# Minibinder substitutions against the Colicin D C-terminal domain-containing protein

Target, Colicin D C-terminal domain-containing protein: MNTTYPQKLVTFYKLESPDIHRGVWANYDKNGNFINLTNYYGKELILLEQDRVNIDGKIWVCKESFR

Starting minibinder: LPFLFQLANQPLTPEMHVEIVKMLKSMRSQKKVRKFLKKNPKDARLVRKLYRAAKNRDAKRAKRLIRKIRKSKFAKFLMKNKNKLKDGPPD

The two are predicted to dock like this:
């Protein structure tokens, strides 16, 4: 294992259809500070309003906020 | 690293097994991925075995298969196409 920070699977809900959900990786440094979110392919997702991401033109929302 | 490959580095929860299944369904629903797997039967078998292991909550087998897939042509294909492939559930 070469990574030095914890990773957490977090659930995002589709804004237009909240019964649809999927996982996203939340990445933290070794001090517990939030770094970024990554998708199924390891690509960094752009965090919007601290709790939302755009995936393939659709907005997904997490119940947690990220700084 | 792709979402799948990060899972080999930690204990697999039931939620992670479900997410592996969702991710594989999303990938396999796409024409570009189906074409690749048809042309590469070894990779197709690995993906199919991982799908079954995740559905059965077989964490040790799922991790072992993830590590094999990390070294496979499929992993290279995913990394090469990460900006072109869809990341959501199939429609």
């Amino acid at each position: 294992m070469n990574t030095t920070y914890p990773q957490k699977l977090v659930t995002f809900y589709k804004l237009e259809s909240p019964d649809i959900h999927r996982g996203v990786w939340a990445n933290y440094d070794k001090n517990g500070n939030f770094i970024n979110l990554t998708n199924y392919y390891g690509k960094e997702l752009i965090l919007l309003e601290q709790d939302r991401v755009n995936i393939d033109g659709k907005i997904w929302v997490c119940k947690e906020s990220f700084r | 690293l792709p979402f799948l490959f990060q899972l080999a580095n930690q204990p697999l929860t039931p939620e992670m097994h479900v997410e592996i299944v969702k991710m594989l369904k999303s990938m396999r629903s796409q024409k570009k991925v189906r074409k690749f797997l048809k042309k590469n039967p070894k990779d197709a078998r690995l993906v199919r075995k991982l799908y079954r292991a995740a559905k059965n909550r077989d964490a040790k087998r799922a991790k072992r298969l993830i590590r094999k897939i990390r070294k496979s042509k499929f992993a290279k294909f995913l990394m090469k196409n990460k900006n072109k492939l869809k990341d959501g559930p199939p429609d």

All structures and binding effects here are inferred by computation, and none is an experimental observation.

## Round 1: P2K/L85M

Binder Pro2 and Leu85, both in loops, rest against target Tyr41. The predicted call for P2K/L85M is that binding is sharply down. The variant cannot be placed reliably on the target, so its contacts are unknown. Tyr41 may prefer compact nonpolar neighbors to long, flexible ones. The starting design remains the parent, the best design so far.

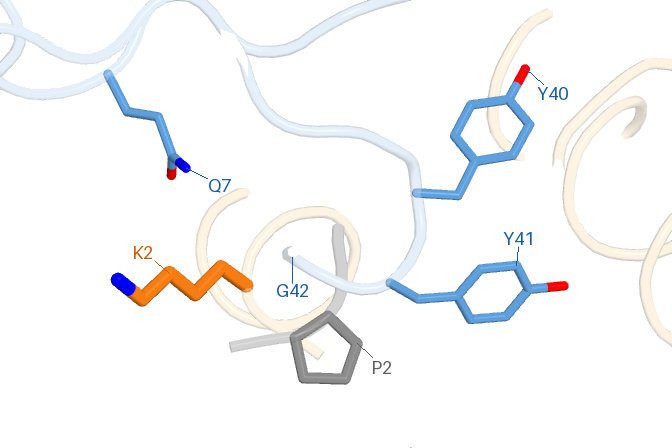
P2K near target Tyr40, Tyr41 and Gly42, with the old side chain in gray, the new one in orange and target residues in blue. In every panel, a dashed line is a polar contact in that particular model; the text follows the consensus of the predictions, so the two can differ.

## Round 2: F3M/K22T

In binder helix 1, Phe3 contacts target Leu9, Trp25 and Tyr40. Lys22, in helix 2, hydrogen-bonds to target His21. Against the parent, F3M/K22T likely wins on binding by a wide margin.

Met3 keeps those partners and the backbone hydrogen bond with target Tyr40, gives up the one to Trp25, and adds contact with Val24. Thr22 leaves target His21 and only grazes Tyr40. Flexible methionine may fit this nonpolar surface better than a rigid ring, though neither substitution is tested alone. The variant becomes the parent.

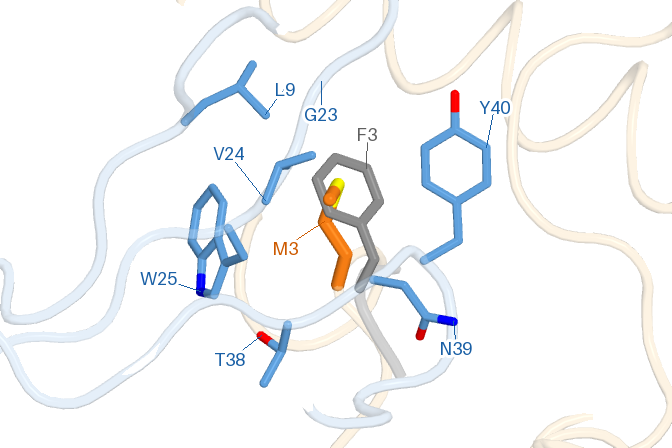
F3M among target Leu9, Val24, Trp25 and Tyr40.

## Round 3: Q6N/E19N

Gln6, in binder helix 1, touches target Gln7 and hydrogen-bonds to Trp25. Glu19, in helix 2, contacts target Leu9 and Arg22 and hydrogen-bonds to Tyr40 and the Gly23 backbone. Q6N/E19N is predicted to weaken binding greatly.

Asn6 reaches only target Gln7, while Asn19 keeps Leu9 and Gly23 but loses Arg22 and Tyr40. Both side chains are probably too short, and position 19 also loses a negative charge beside an arginine. The parent stands.

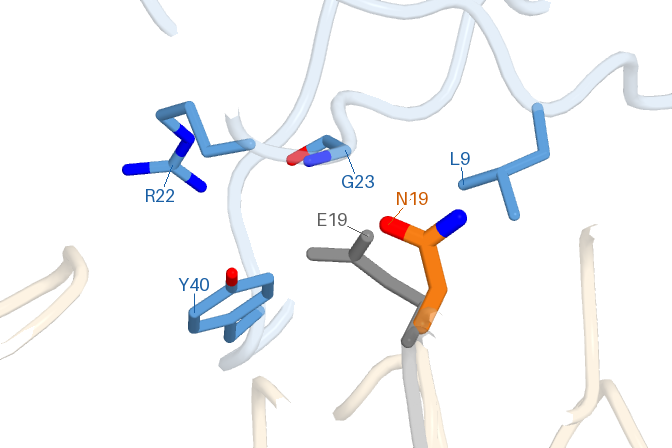
E19N near target Leu9, Arg22, Gly23 and Tyr40.

## Round 4: M16A/M27K

In binder helix 2, Met16 lies against target Leu9 and Met27 against target Tyr41. With M16A/M27K, the binder's modelled hold on the target loosens greatly. No dependable complex emerges. Alanine removes most of one greasy side chain and lysine puts a charge in place of the other, so lost nonpolar packing is a plausible cause. Neither is kept.

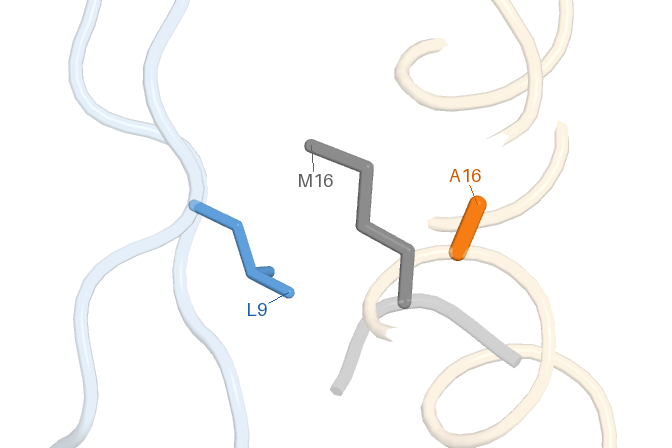
M16A beside target Leu9, with the variant laid onto the parent's pose.

## Round 5: L7V/K86T

Leu7, in binder helix 1, contacts target Trp25, and loop residue Lys86 hydrogen-bonds through its backbone to target Tyr41. The computed call for L7V/K86T is that binding is far down.

Val7 and Thr86 preserve both interactions, but binder Met3 loses target Val24, and binder Asp87 loses its hydrogen bond to target Asn39. Both new residues branch next to the backbone, which might shift their neighbors. The parent is retained.

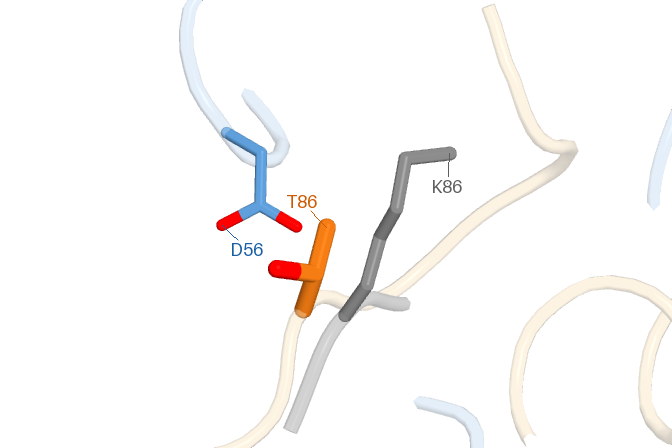
K86T near target Asp56.

## Round 6: L1Y/D87E

Binder Leu1 only brushes target Tyr41 and Gly42. Loop residue Asp87 forms a salt bridge with target Arg22, hydrogen-bonds to Asn39 and the Tyr40 backbone, and touches Ile55. L1Y/D87E likely loses heavily to the parent on binding.

Tyr1 stays peripheral. Glu87 keeps the salt bridge but loses the bond to the target Tyr40 backbone, and binder Gln6 and Gln10 lose hydrogen bonds farther away. The extra methylene may upset a close polar fit despite the unchanged charge. Both substitutions are dropped.

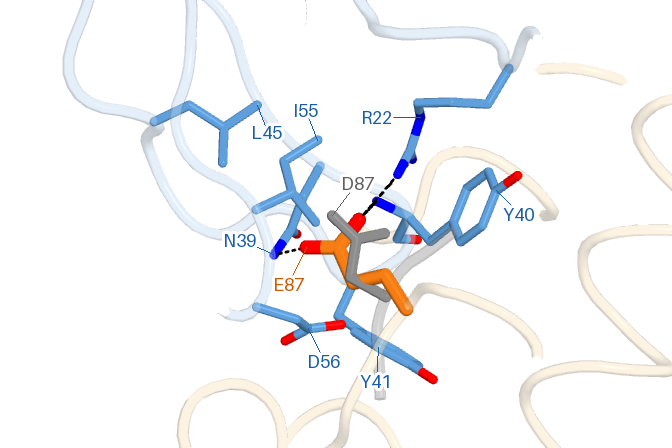
D87E among target Arg22, Asn39, Tyr40 and Ile55.

## Round 7: E19M/L85W

Binder Glu19 hydrogen-bonds to target Gly23 and Tyr40, and Leu85 leans on target Tyr41. E19M/L85W is expected to weaken binding severely. The variant's position on the target is uncertain. Methionine cannot replace a carboxylate's hydrogen bonds, and tryptophan may be too bulky beside Tyr41, so either could be responsible. The parent carries on.

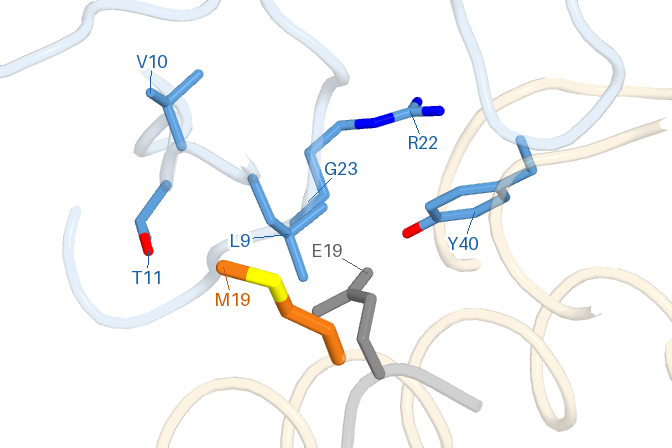
E19M near target Leu9, Arg22, Gly23 and Tyr40.

## Round 8: P11Y/L85Y

These substitutions replace binder loop residues that touch target tyrosines, Pro11 at Tyr5 and Leu85 at Tyr41. With P11Y/L85Y, the predicted hold on the target is much looser. No trustworthy binding mode is found. Removing proline may relax its loop, and position 85 may again resist a change of shape. The variant is set aside.

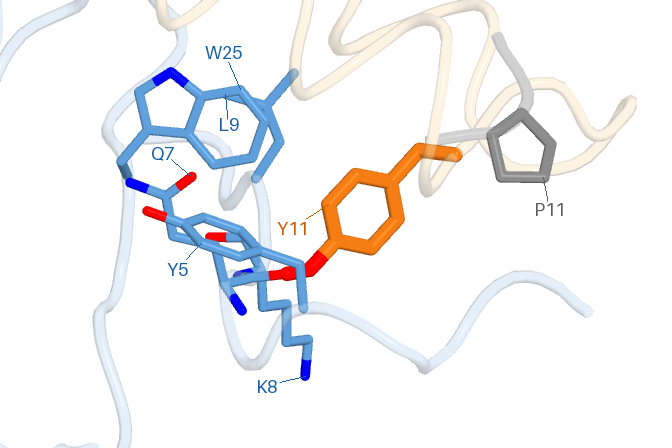
P11Y near target Tyr5, Gln7 and Trp25.

## Round 9: L7M/K82G

Binder Leu7 contacts target Trp25, while Lys82, in helix 6, hardly reaches target Tyr41. For L7M/K82G, the prediction is that binding is up.

Met7 spans target Leu9 and Trp25, and binder Met16 now meets Trp25 too, although binder Met3 lets go of Leu9. Gly82 stays marginal. A long, unbranched side chain may fill this patch better than leucine or the valine of round 5, but a contribution from K82G cannot be excluded. This variant is the new parent.

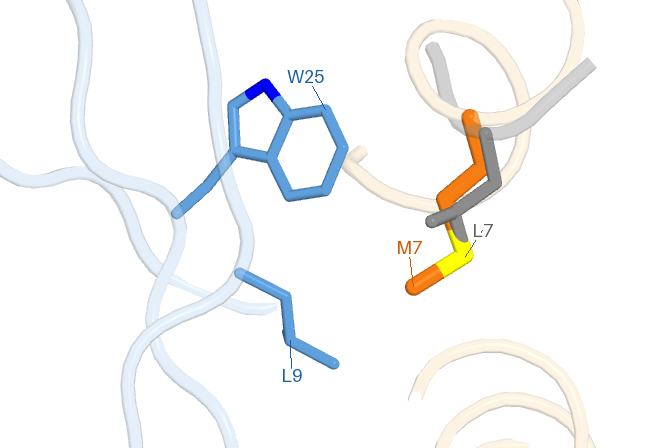
L7M beside target Leu9 and Trp25.

## Round 10: E19F/T22I

Binder Glu19 sits against target Leu9 and Arg22 and hydrogen-bonds to Gly23 and Tyr40, while Thr22 skims target Tyr40. Compared with the parent, E19F/T22I is likely a heavy loss for binding.

Phe19 contacts target Leu9, Thr11, His21, Arg22 and Gly23, and Ile22 reaches His21, but the hydrogen bonds from position 19 vanish. Added nonpolar contact apparently does not compensate for them. The parent stays.

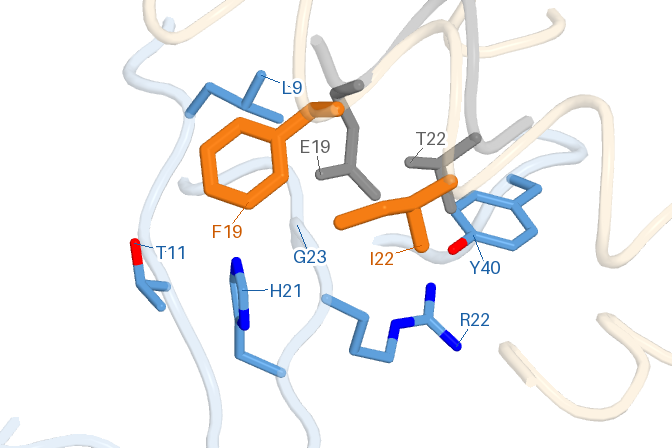
E19F/T22I near target Thr11, His21, Arg22, Gly23 and Tyr40.

## Round 11: Q10W/M16R

Binder loop residue Gln10 touches target Tyr5 and Trp25 and hydrogen-bonds to the Gln7 backbone. Binder Met16 covers target Leu9 and Trp25. Q10W/M16R is predicted to weaken binding.

Trp10 spreads over target Tyr5, Pro6, Gln7 and Trp25, still hydrogen-bonding to Gln7, while binder Pro11 loses target Tyr5. Arg16 keeps only Trp25. A charge at this nonpolar patch may cost more than the larger ring gains. The pair is not adopted.

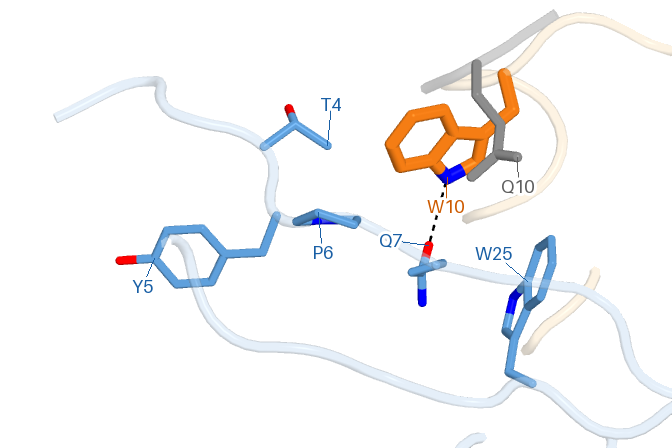
Q10W near target Tyr5, Pro6, Gln7 and Trp25.

## Round 12: L1D/E19K

Binder Leu1 lies at the fringe of target Tyr41 and Gly42, and Glu19 makes its hydrogen bonds beside target Arg22. With L1D/E19K, the computed hold on the target slackens considerably.

Asp1 remains at the edge. Lys19 touches only target Leu9 and Gly23 and makes no hydrogen bond. As with the other replacements at 19, losing the carboxylate is the likely problem, perhaps compounded here by repulsion from Arg22. The parent is unchanged.

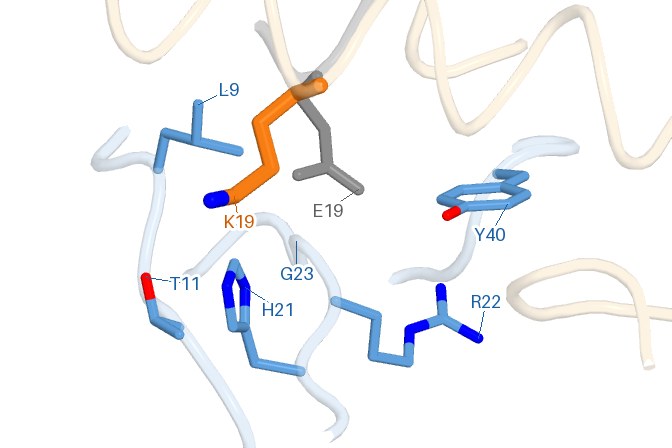
E19K near target Leu9, Arg22, Gly23 and Tyr40.

## Round 13: M16F/D87Q

Binder Met16 contacts target Leu9 and Trp25, and Asp87 pairs with target Arg22 and Asn39. The modelled verdict on M16F/D87Q is that binding is steeply down.

Phe16 has no consistent contact with the target. Gln87 still bonds to the target Tyr40 backbone but loses the Arg22 salt bridge and the Asn39 hydrogen bond. Together with round 6, this suggests that position 87 needs both charge and short length, while 16 may need flexibility as well as nonpolar character. Neither is carried forward.

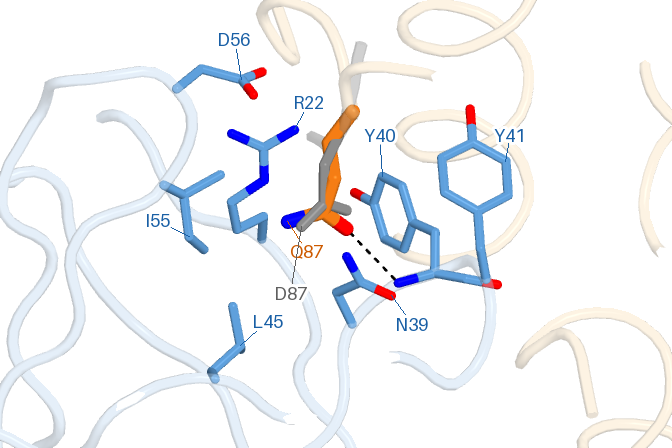
D87Q among target Arg22, Asn39, Tyr40 and Ile55.

## Round 14: P2A/L4Y

Binder Pro2 rests on target Tyr41, and Leu4, in helix 1, makes only glancing contact with target Tyr40. Against the parent, P2A/L4Y likely loses badly on binding.

Neither new residue holds a stable contact. Between them, binder Met3 loses target Val24, Trp25 and its backbone bond with Tyr40. The original flanking residues may help position the binder's N-terminus. The parent is kept.

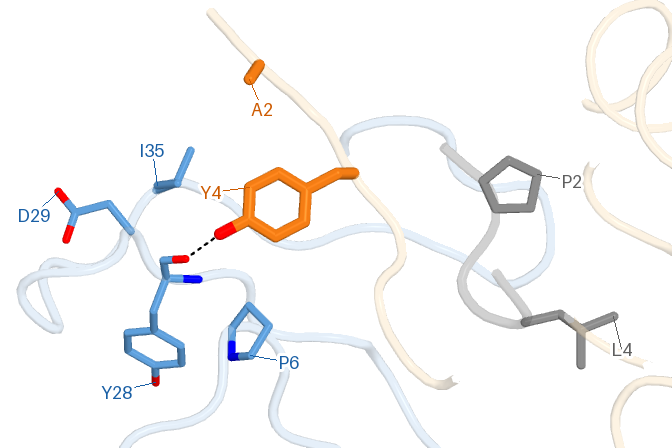
P2A/L4Y with target Pro6, Tyr28, Asp29 and Ile35, the old binder laid onto the new pose.

## Round 15: M23Q/P89N

Met23, in binder helix 2, lies against target Tyr40, and loop residue Pro89 against target Arg22 and Trp60. M23Q/P89N is expected to reduce binding.

Gln23 keeps its contact, but Asn89 leaves target Arg22 and scarcely meets Trp60. Nearby, binder Asp87 loses its bond to target Asn39. Proline probably offers the tryptophan a better nonpolar surface and steadies the loop. The parent stands.

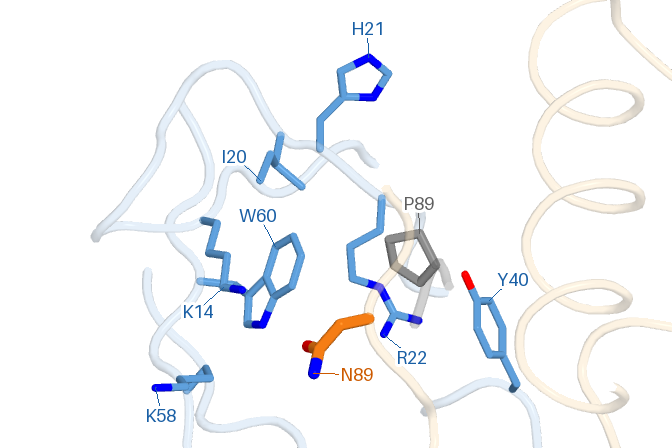
P89N near target Arg22 and Trp60.

## Round 16: D87E/P89D

Binder Asp87 and Pro89 both meet target Arg22, with Pro89 also touching Trp60. With D87E/P89D, the predicted grip on the target loosens markedly.

Glu87 again keeps the salt bridge and loses the bond to the target Tyr40 backbone. Asp89 trades its old partners for a salt bridge with target Lys14. That new, probably exposed, charge pair seems a poor exchange for the original fit. The variant is discarded.

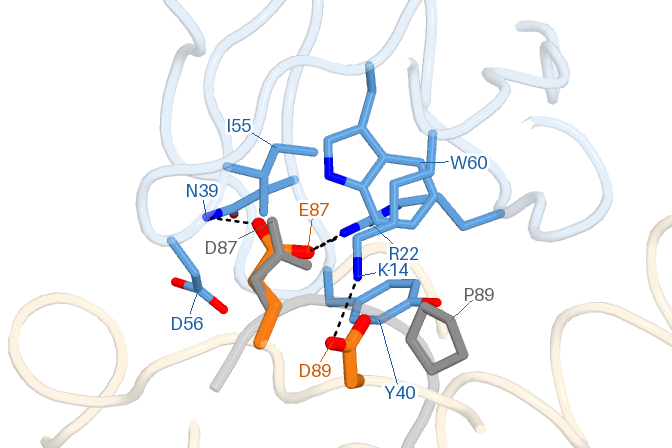
D87E/P89D among target Lys14, Arg22, Asn39, Tyr40 and Trp60.

## Round 17: M23W/K86R

Binder Met23 contacts target Tyr40, and the Lys86 backbone bonds to target Tyr41. The call for M23W/K86R is that predicted binding is far down.

Trp23 touches both tyrosines and Arg86 keeps the backbone bond. Elsewhere, binder Pro2 loses target Tyr41, Gln6 its hydrogen bond to target Trp25, and Met7 its contact with target Leu9. The bulky ring may displace the binder's N-terminal segment, though the local contacts alone do not explain the drop. The parent remains.

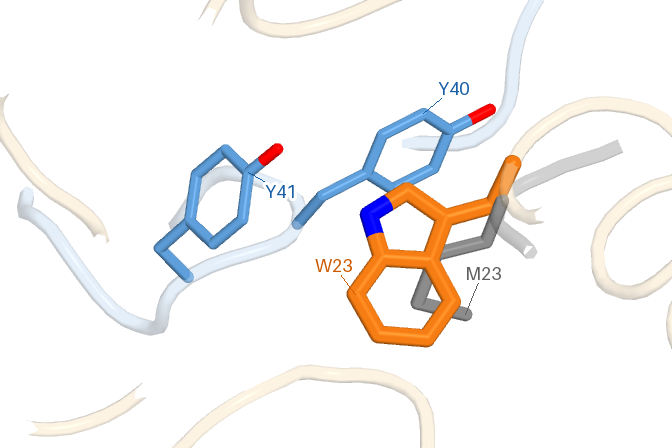
M23W beside target Tyr40 and Tyr41.

## Round 18: L85F/D87T

Binder Leu85 sits against target Tyr41, close to where Asp87 engages target Arg22, Asn39 and the Tyr40 backbone. Relative to the parent, L85F/D87T likely gives much poorer binding. The complex cannot be modelled with confidence. Threonine cannot form the salt bridge, and phenylalanine may not fit leucine's space. Both are rejected.

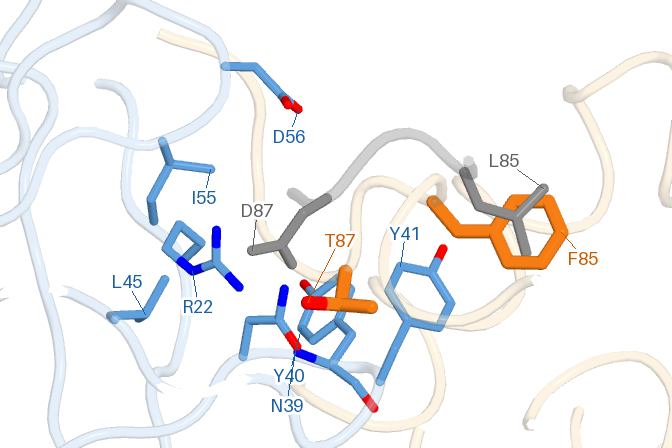
L85F/D87T near target Arg22, Asn39, Tyr40 and Tyr41, with the variant laid onto the parent's pose.

## Round 19: L85A/P89Y

Binder Leu85 touches target Tyr41, and Pro89 touches target Arg22 and Trp60. L85A/P89Y is computed to weaken binding drastically. Again the variant has no reliable placement. Smaller, larger and more flexible residues at 85 all share this result, which points to leucine's particular shape, although each comes with a second substitution. The parent is retained.

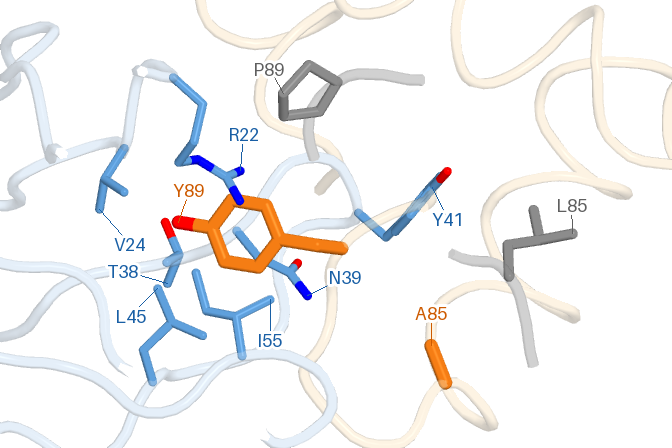
L85A/P89Y near target Arg22, Asn39 and Tyr41, with the variant laid onto the parent's pose.

## Final design

The best design is the round 9 variant, which carries F3M/L7M/K22T/K82G. Its interface is modelled with confidence, and it is predicted to bind far better than the starting design.

Final sequence: LPMLFQMANQPLTPEMHVEIVTMLKSMRSQKKVRKFLKKNPKDARLVRKLYRAAKNRDAKRAKRLIRKIRKSKFAKFLMKNGNKLKDGPPD

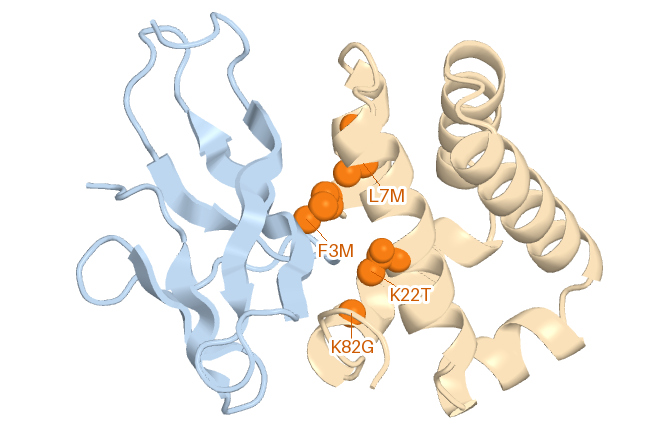
The whole final complex, with the target in pale blue, the binder in pale orange and side chains that differ from the start as orange spheres.

## What the target wants from a binder

Because every substitution comes in a pair, preferences at single positions are inferences. The predictions favor flexible nonpolar side chains over target Leu9, Val24 and Trp25, supplied by methionines at binder positions 3, 7 and 16. Binder Gln6 and Gln10 add hydrogen bonds alongside, and Pro11 meets target Tyr5.

Around target Arg22, they favor acids of specific lengths. Binder Glu19 reaches target Gly23 and Tyr40, while binder Asp87 makes the salt bridge and bonds to target Asn39 and the Tyr40 backbone. Target Tyr40 and Tyr41 appear best served by modestly sized nonpolar residues, namely binder Pro2, Met23, Met27 and Leu85. Binder Pro89 suits target Trp60.

The predictions argue against changing the charge or length of either acid, replacing Leu85 or the interface prolines, and putting charges on the nonpolar patches. They also discourage adding aromatic bulk just to gain contact, since variants with broader local packing can still have weaker predicted binding.